Biochemist: The target is a conserved domain protein from Parvimonas, possibly just one domain of it: MKDYLFIYKNEEKIEYGKVINSKLNSYFVKVFSDFEIGDIYRVRVVKKVDSLQCFFVELKNGKNGFLDFKDTIGEVKVGDVIFVEIYKINAGEKAPNVSMNFSVSSMFSVISYKNREDILISKN

The starting binder is a nanobody, numbered sequentially along its chain: QVQLVESGGGLVQAGGSLRLSCAASGFTIGDDDTHWYRQAPGKEREWVAAIDDSGSSTHYADSVKGRFTISRDNAKNTVYLQMNSLKPEDTAVYYCNVFRFLGYRYGIFYWGQGTQVTVSA

Predicted complex (target, then binder):
Amino acid sequence: MKDYLFIYKNEEKIEYGKVINSKLNSYFVKVFSDFEIGDIYRVRVVKKVDSLQCFFVELKNGKNGFLDFKDTIGEVKVGDVIFVEIYKINAGEKAPNVSMNFSVSSMFSVISYKNREDILISKN
Amino acid sequence: QVQLVESGGGLVQAGGSLRLSCAASGFTIGDDDTHWYRQAPGKEREWVAAIDDSGSSTHYADSVKGRFTISRDNAKNTVYLQMNSLKPEDTAVYYCNVFRFLGYRYGIFYWGQGTQVTVSA
Repeated sequence: MKDYLFIYKNEEKIEYGKVINSKLNSYFVKVFSDFEIGDIYRVRVVKKVDSLQCFFVELKNGKNGFLDFKDTIGEVKVGDVIFVEIYKINAGEKAPNVSMNFSVSSMFSVISYKNREDILISKN
Repeated sequence: QVQLVESGGGLVQAGGSLRLSCAASGFTIGDDDTHWYRQAPGKEREWVAAIDDSGSSTHYADSVKGRFTISRDNAKNTVYLQMNSLKPEDTAVYYCNVFRFLGYRYGIFYWGQGTQVTVSA
């Protein structure tokens, strides 16, 4: 299959797109200053908490995200790299809620963590 | 004041072994999950291994499975990474990372300064 989504993020921007039939079909870039609801990140799972039925994931800038078991897709374990959408910012010290089940509209705010090869693809 | 200090790095010949230590001060490392990462020059930081707060659950990157073992000694407030059958590709700065779970959807990351591991052919 030649169709896939790609996501690239660095500290200044998010780029994402869709490749259909080996050609760039869509491309979006968003320049960031903070977390926003609807943002999608490539994250690492850092802890499983069975008593809370959740995982914690590493977000940027020393922050973490809360991933409820109900918001996962497939098998998830500590050390995995997954894509999550922020769907709620919580008050105080609580981690934002994130989900692996993100909407199509949220794809336009997507972040990609890819090497230089993603840049070459985006030219198309 | 919370600190993580990695030690035990150095120069070793291929096929050799090293044991890295991550010593914590200002908190109890055994109450939290600990991760090892590494970063080679010009490359992105790579996740290596993790051990949970109880020590009963360990996880490894495919590139190190069977060669590296993460463990801990709560009496010494220290987590270890035993690295066996070292390869030149293992050359990197190794970082200790602790995720402190503080309850109710809250946690904090702490990072060490890193220790250099160099594996010569």

Where do they meet?

Structural biologist: Mostly on the target's strands and nearby loops. The binder's CDR3 covers target Val46, Phe56, Asn64 and Phe66 and reaches the loop around Glu93. Binder Asp33 and Asp53 form salt bridges with target Lys47. Every structure and binding effect here is a computed prediction, not an experimental finding.

Biochemist: Suppose we introduce Tyr106 to Leu into the binder's CDR3. What happens to binding?

Structural biologist: Probably little change. Tyrosine rests against target Glu93, and leucine does the same, so that contact apparently needs neither the ring nor the hydroxyl. The starting design remains the current lead.

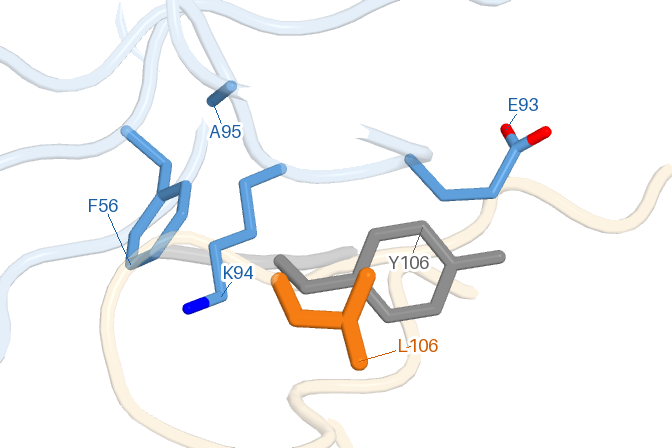
Tyr106 to Leu near target Glu93 and Lys94, with the old side chain gray, the new one orange and target residues blue. These views use one predicted model apiece and draw its polar contacts as dashes; the text goes by what most predictions agree on, which may be fewer bonds.

Biochemist: Tell me what Asp33 to Asn, in CDR1, does to affinity.

Structural biologist: It leaves predicted affinity about the same. The salt bridge to target Lys47 gives way to hydrogen bonds with that lysine and the backbone of Val46, and binder Tyr106 gains one to target Glu93. These may offset the lost charge pairing. The current lead stays.

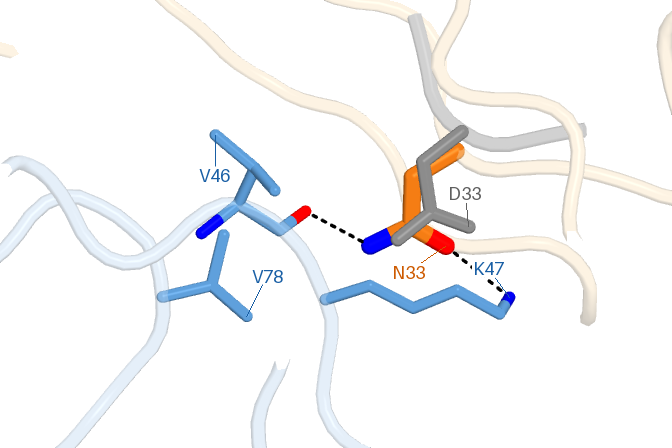
Asp33 to Asn beside target Val46, Lys47 and Val78.

Biochemist: Were CDR3 to carry Phe99 to Leu, Phe101 to Lys and Arg105 to His, how would the binder fare?

Structural biologist: Likely far worse than the current lead, with no reliable placement on the target. Phe99 normally lies against target Val46, Lys47, Phe56 and Asn64, Phe101 against Lys47, Val49, Leu52 and Phe56, and Arg105 against Phe66. Losing both phenyl rings and putting a positive charge into a largely greasy patch could be costly, but no single mutation can be blamed.

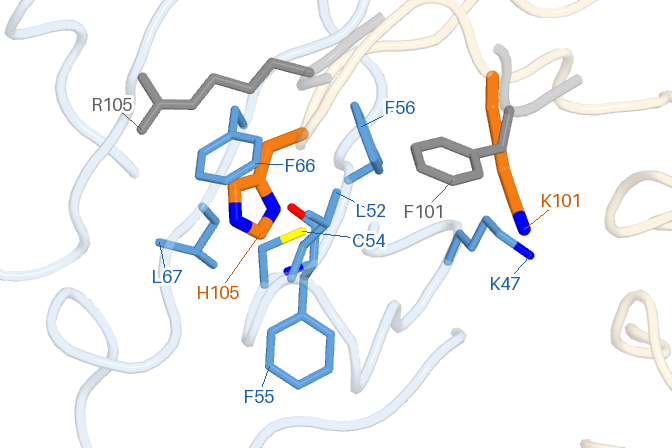
Arg105 to His and Phe101 to Lys, overlaid on the earlier pose, near target Lys47, Leu52, Phe56 and Phe66.

Biochemist: Would you keep or drop Gly107 to His?

Structural biologist: Drop it; predicted binding suffers badly, and no convincing complex emerges. This CDR3 glycine hydrogen-bonds through its backbone to target Asn64. I infer that the close approach leaves little room for a ring, or needs a backbone shape that glycine adopts most easily.

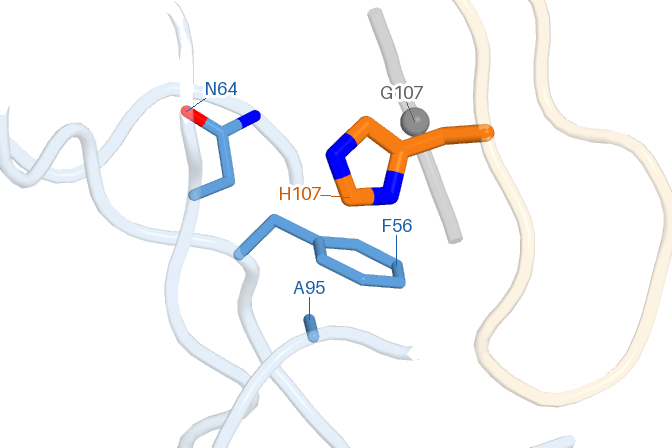
Gly107 to His near target Phe56, Asn64 and Ala95.

Biochemist: Suppose the binder gets Tyr106 to Ile. How does binding respond?

Structural biologist: It would likely improve. Isoleucine keeps the contact with target Glu93 and adds Lys94, which neither tyrosine nor leucine makes. Branching closer to the backbone may suit it to the hydrocarbon stems of those charged residues. This design becomes the current lead.

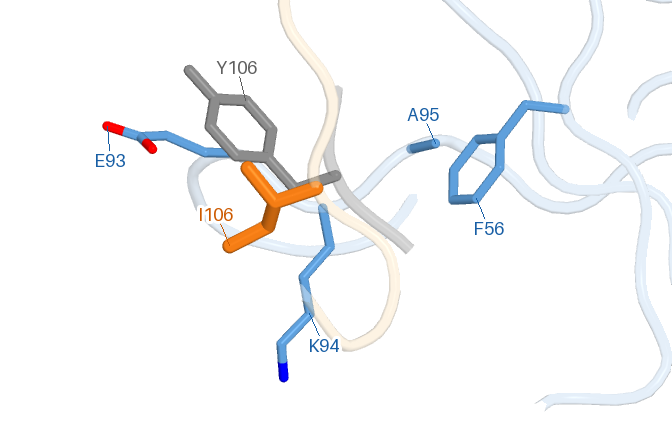
Tyr106 to Ile beside target Glu93, Lys94 and Ala95.

Biochemist: Tell me what Arg105 to Gly, Ile108 to Leu and Phe109 to Ile do together.

Structural biologist: They lower predicted affinity sharply, leaving the binding mode uncertain. In the current lead, Arg105 touches target Phe66 and hydrogen-bonds to Ala95 and Asn97. Ile108 only grazes target Asn64, while Phe109 spans Val46, Glu58, Gly62 and Asn64. Removing one side chain and shrinking another plausibly strips away support for CDR3, though the effects can't be separated.

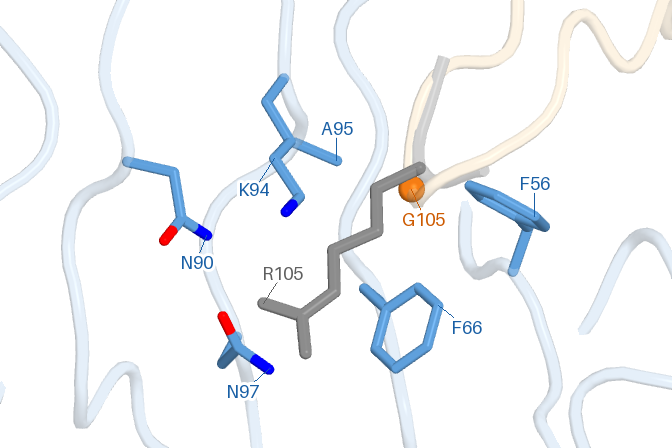
Arg105 to Gly near target Phe66, Ala95 and Asn97.

Biochemist: Were the binder to carry Asp33 to Tyr, how would it compare with the current lead?

Structural biologist: Likely worse. Tyrosine touches target Lys47 and reaches Val78, but gives up the salt bridge without the hydrogen bonds asparagine offers. The extra contact seems not to repay that loss, and the large ring may fit awkwardly.

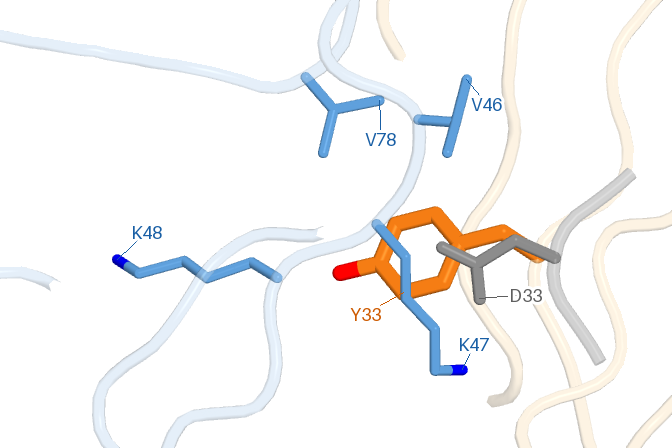
Asp33 to Tyr beside target Val46, Lys47 and Val78.

Biochemist: Keep or drop Arg105 to Met?

Structural biologist: Keep it; predicted binding improves. Arginine puts a positive charge near target Lys88. Methionine removes that, preserves the Phe66 contact and the backbone-to-backbone hydrogen bond with Ala95, and adds contact with Lys94. Binder Tyr104 also settles against target Phe66. Less repulsion and more nonpolar contact probably outweigh the lost hydrogen bond to Asn97. The current lead now carries Met105 and Ile106.

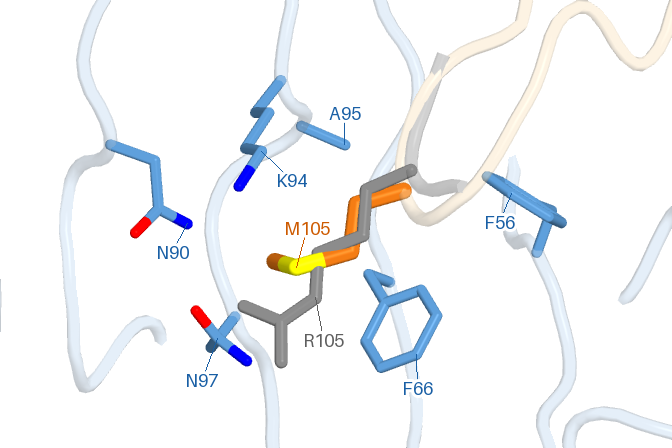
Arg105 to Met among target Phe66, Lys94, Ala95 and Asn97.

Biochemist: Suppose we put His59 to Tyr into CDR2. What happens?

Structural biologist: Probably hardly anything changes. Either ring leans on target Val78, and the larger one finds no new partner. The current lead keeps its histidine.

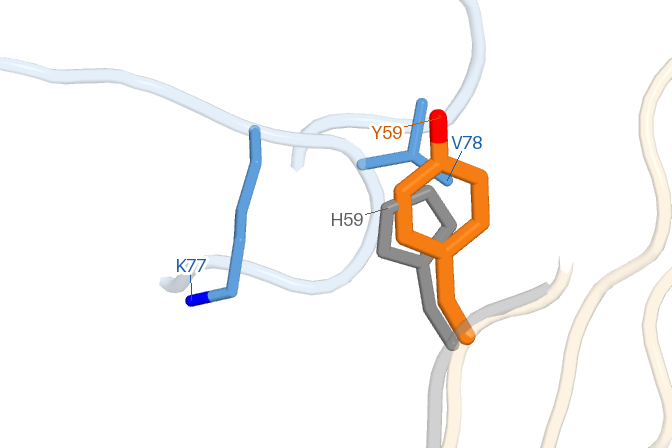
His59 to Tyr beside target Lys77 and Val78.

Biochemist: What does Met105 to Trp do to affinity?

Structural biologist: It lowers it greatly in the prediction. Yet tryptophan retains target Phe66, Lys94 and the backbone bond to Ala95, and even reaches Asn97. The contacts don't explain the loss; perhaps a broad, rigid ring fits less comfortably than a flexible chain.

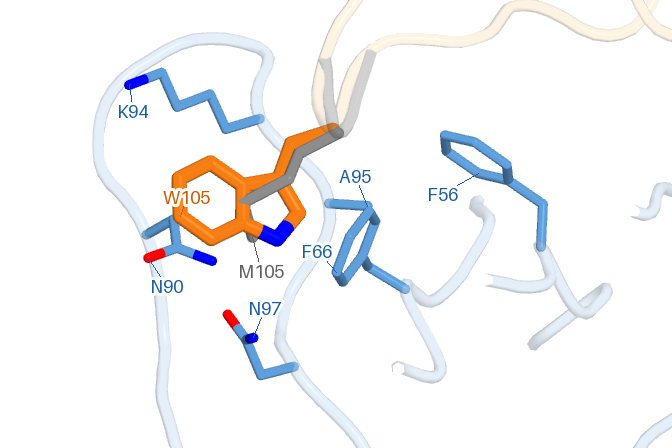
Met105 to Trp among target Phe66, Lys94, Ala95 and Asn97.

Biochemist: With Gly107 to Phe, how would the binder fare?

Structural biologist: Likely far worse than the current lead, with no dependable docking arrangement. As with histidine, a ring replaces the glycine whose backbone bonds to target Asn64. A polar and a nonpolar ring give the same result, which suggests a problem of space or backbone geometry.

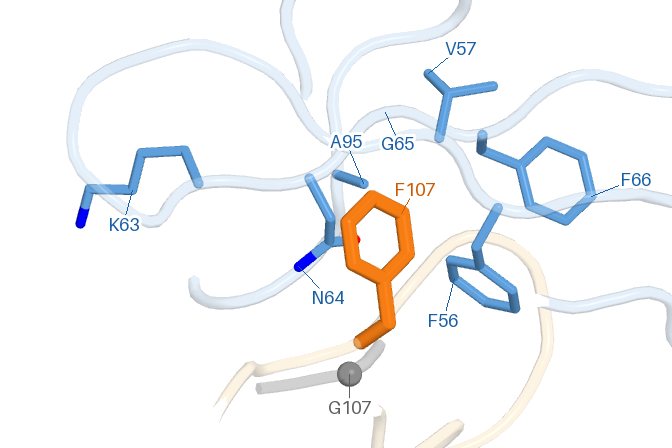
Gly107 to Phe, overlaid on the earlier pose, near target Phe56, Asn64 and Gly65.

Biochemist: Would you keep Ile108 to Pro or drop it?

Structural biologist: Drop it; binding is expected to suffer heavily, and the binder finds no clear position. Ile108 merely brushes target Asn64, so lost contact is an unlikely explanation. Proline restricts the backbone and removes an amide hydrogen, which could distort CDR3 between Gly107 and Phe109.

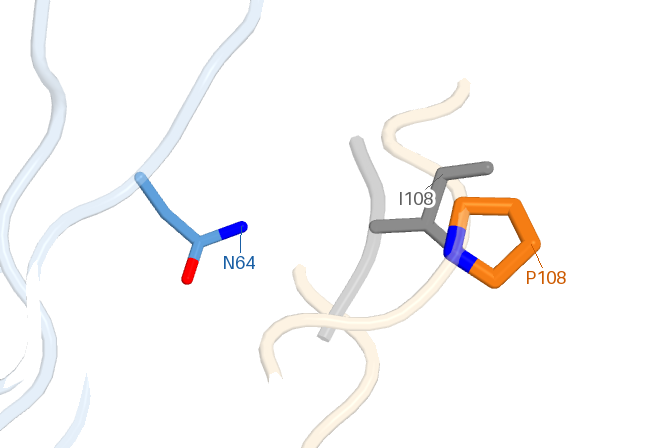
Ile108 to Pro, overlaid on the earlier pose, beside target Asn64.

Biochemist: Suppose Asp33 to Asn goes into the current lead, with its Met105 and Ile106. What then?

Structural biologist: Probably little change again. The salt bridge is traded for hydrogen bonds to target Lys47 and the Val46 backbone. The charge at binder position 33 looks dispensable, perhaps because Asp53 also pairs with that lysine. The current lead is unchanged.

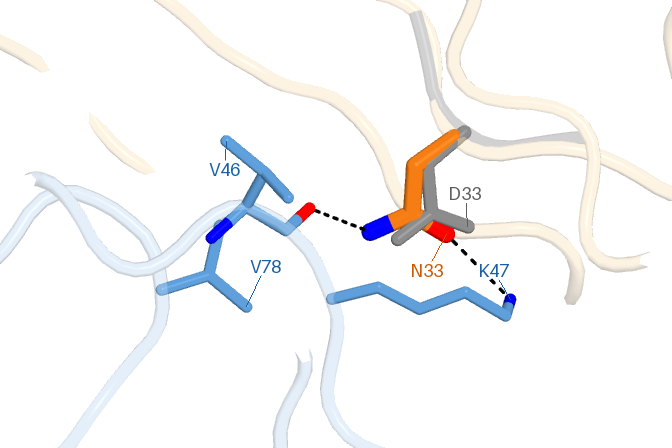
Asp33 to Asn near target Val46, Lys47 and Val78.

Biochemist: Tell me how Met105 to Val affects affinity.

Structural biologist: Predicted affinity falls steeply. Valine has the same partners, target Phe66, Lys94 and the Ala95 backbone, so the contacts alone don't account for it. A short side chain branched next to the backbone may fill the site less well than methionine.

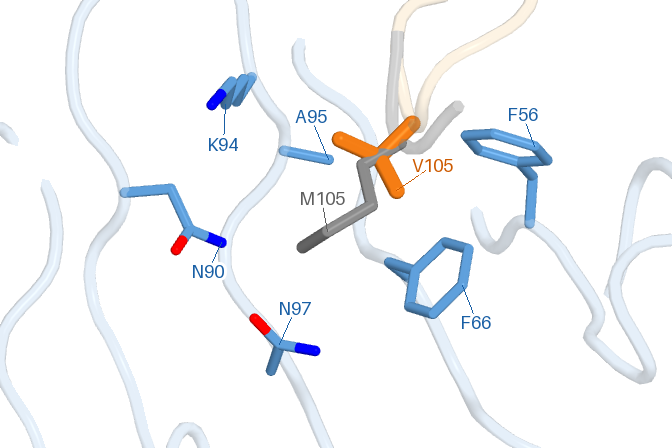
Met105 to Val among target Phe66, Lys94 and Ala95.

Biochemist: Were the binder to carry Asp33 to Ile, Asp53 to Glu and Ile108 to Val, how would it compare?

Structural biologist: Likely better than the current lead. Ile33 loses the salt bridge but nestles against target Lys47 and Val78. In CDR2, the longer Glu53 maintains its own salt bridge to Lys47. Val108 still only skims target Asn64, and binder Phe101 loses its contact with Lys47. Compact nonpolar contact beside a retained charge pair may suit this patch, but no mutation can be credited alone. All three enter the current lead.

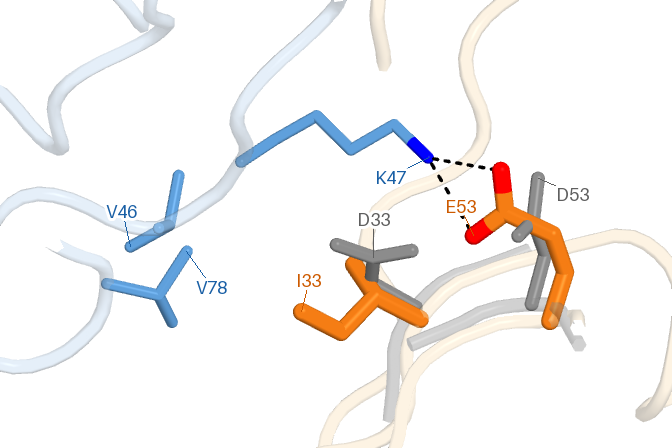
Asp33 to Ile and Asp53 to Glu around target Val46, Lys47 and Val78.

Biochemist: Keep or drop His35 to Ser, in CDR1?

Structural biologist: Drop it; modelled binding is far weaker, with no trustworthy fit to the target. Histidine both presses against target Val46 and hydrogen-bonds to its backbone. Serine can form hydrogen bonds too, but is probably too short for either job here.

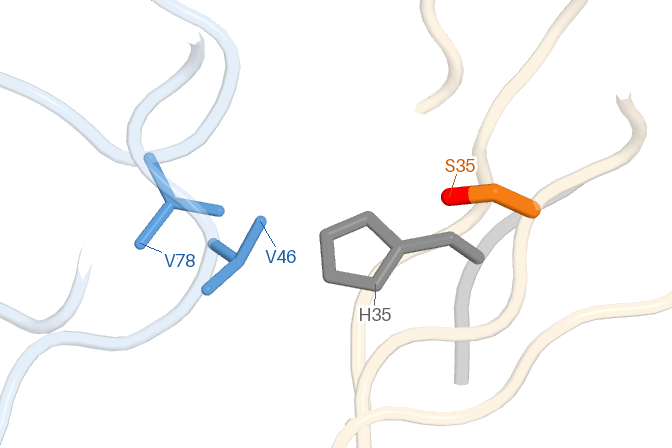
His35 to Ser near target Val46 and Val78.

Biochemist: Suppose we introduce Met105 to Ile. What happens to binding?

Structural biologist: It would probably weaken a great deal. Isoleucine keeps target Phe66, Lys94 and the Ala95 backbone bond and adds Asn90, while binder Tyr104 loses contact with target Leu52. That small shift hardly explains so large a drop. Taken with valine and tryptophan, it suggests this position prefers an unbranched, flexible chain, and that being hydrophobic isn't enough.

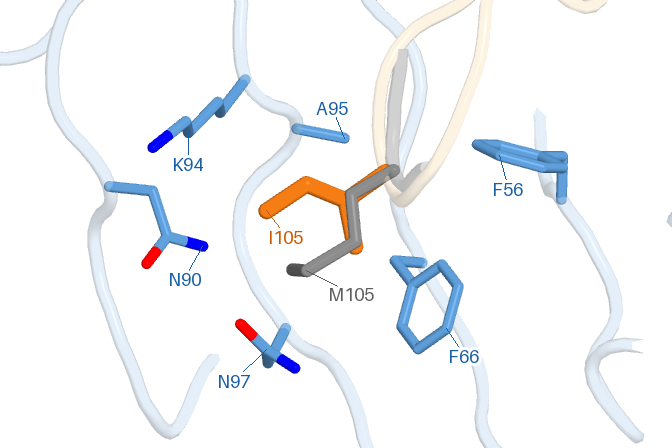
Met105 to Ile among target Phe66, Asn90, Lys94 and Ala95.

Biochemist: Which design comes out best overall?

Structural biologist: The one carrying Asp33 to Ile, Asp53 to Glu, Arg105 to Met, Tyr106 to Ile and Ile108 to Val. It is predicted to bind far better than the starting design, with moderate confidence in the modelled interface. Its sequence is: QVQLVESGGGLVQAGGSLRLSCAASGFTIGDDITHWYRQAPGKEREWVAAIDESGSSTHYADSVKGRFTISRDNAKNTVYLQMNSLKPEDTAVYYCNVFRFLGYMIGVFYWGQGTQVTVSA

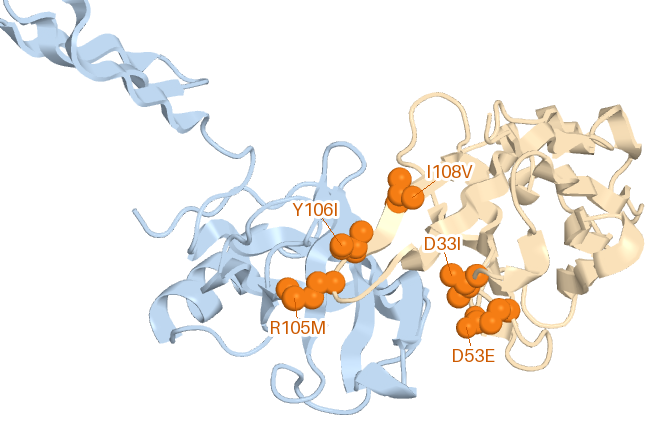
The whole final complex, with the target pale blue, the binder pale orange and side chains that differ from the start as orange spheres.

Biochemist: So what does this target want from a binder?

Structural biologist: The predictions favor an aromatic CDR3, with Phe99, Phe101, Tyr104 and Phe109 covering the surface around target Val46, Leu52, Phe56 and Phe66, although none of those rings is tested alone. They favor His35 to reach the target's Val46 backbone, and Gly107 for the close approach to target Asn64. Binder position 105 does best with slender, uncharged methionine against target Phe66 and Lys94, and position 106 with isoleucine against Glu93 and Lys94.

Around target Lys47, the best design pairs an acid at binder position 53 with isoleucine at 33, a combination assessed only alongside Val108. Position 59 accepts histidine or tyrosine. The predictions argue against rings at 107, proline at 108, serine at 35, tyrosine at 33, and tryptophan, valine or isoleucine at 105, even where the contacts appear intact.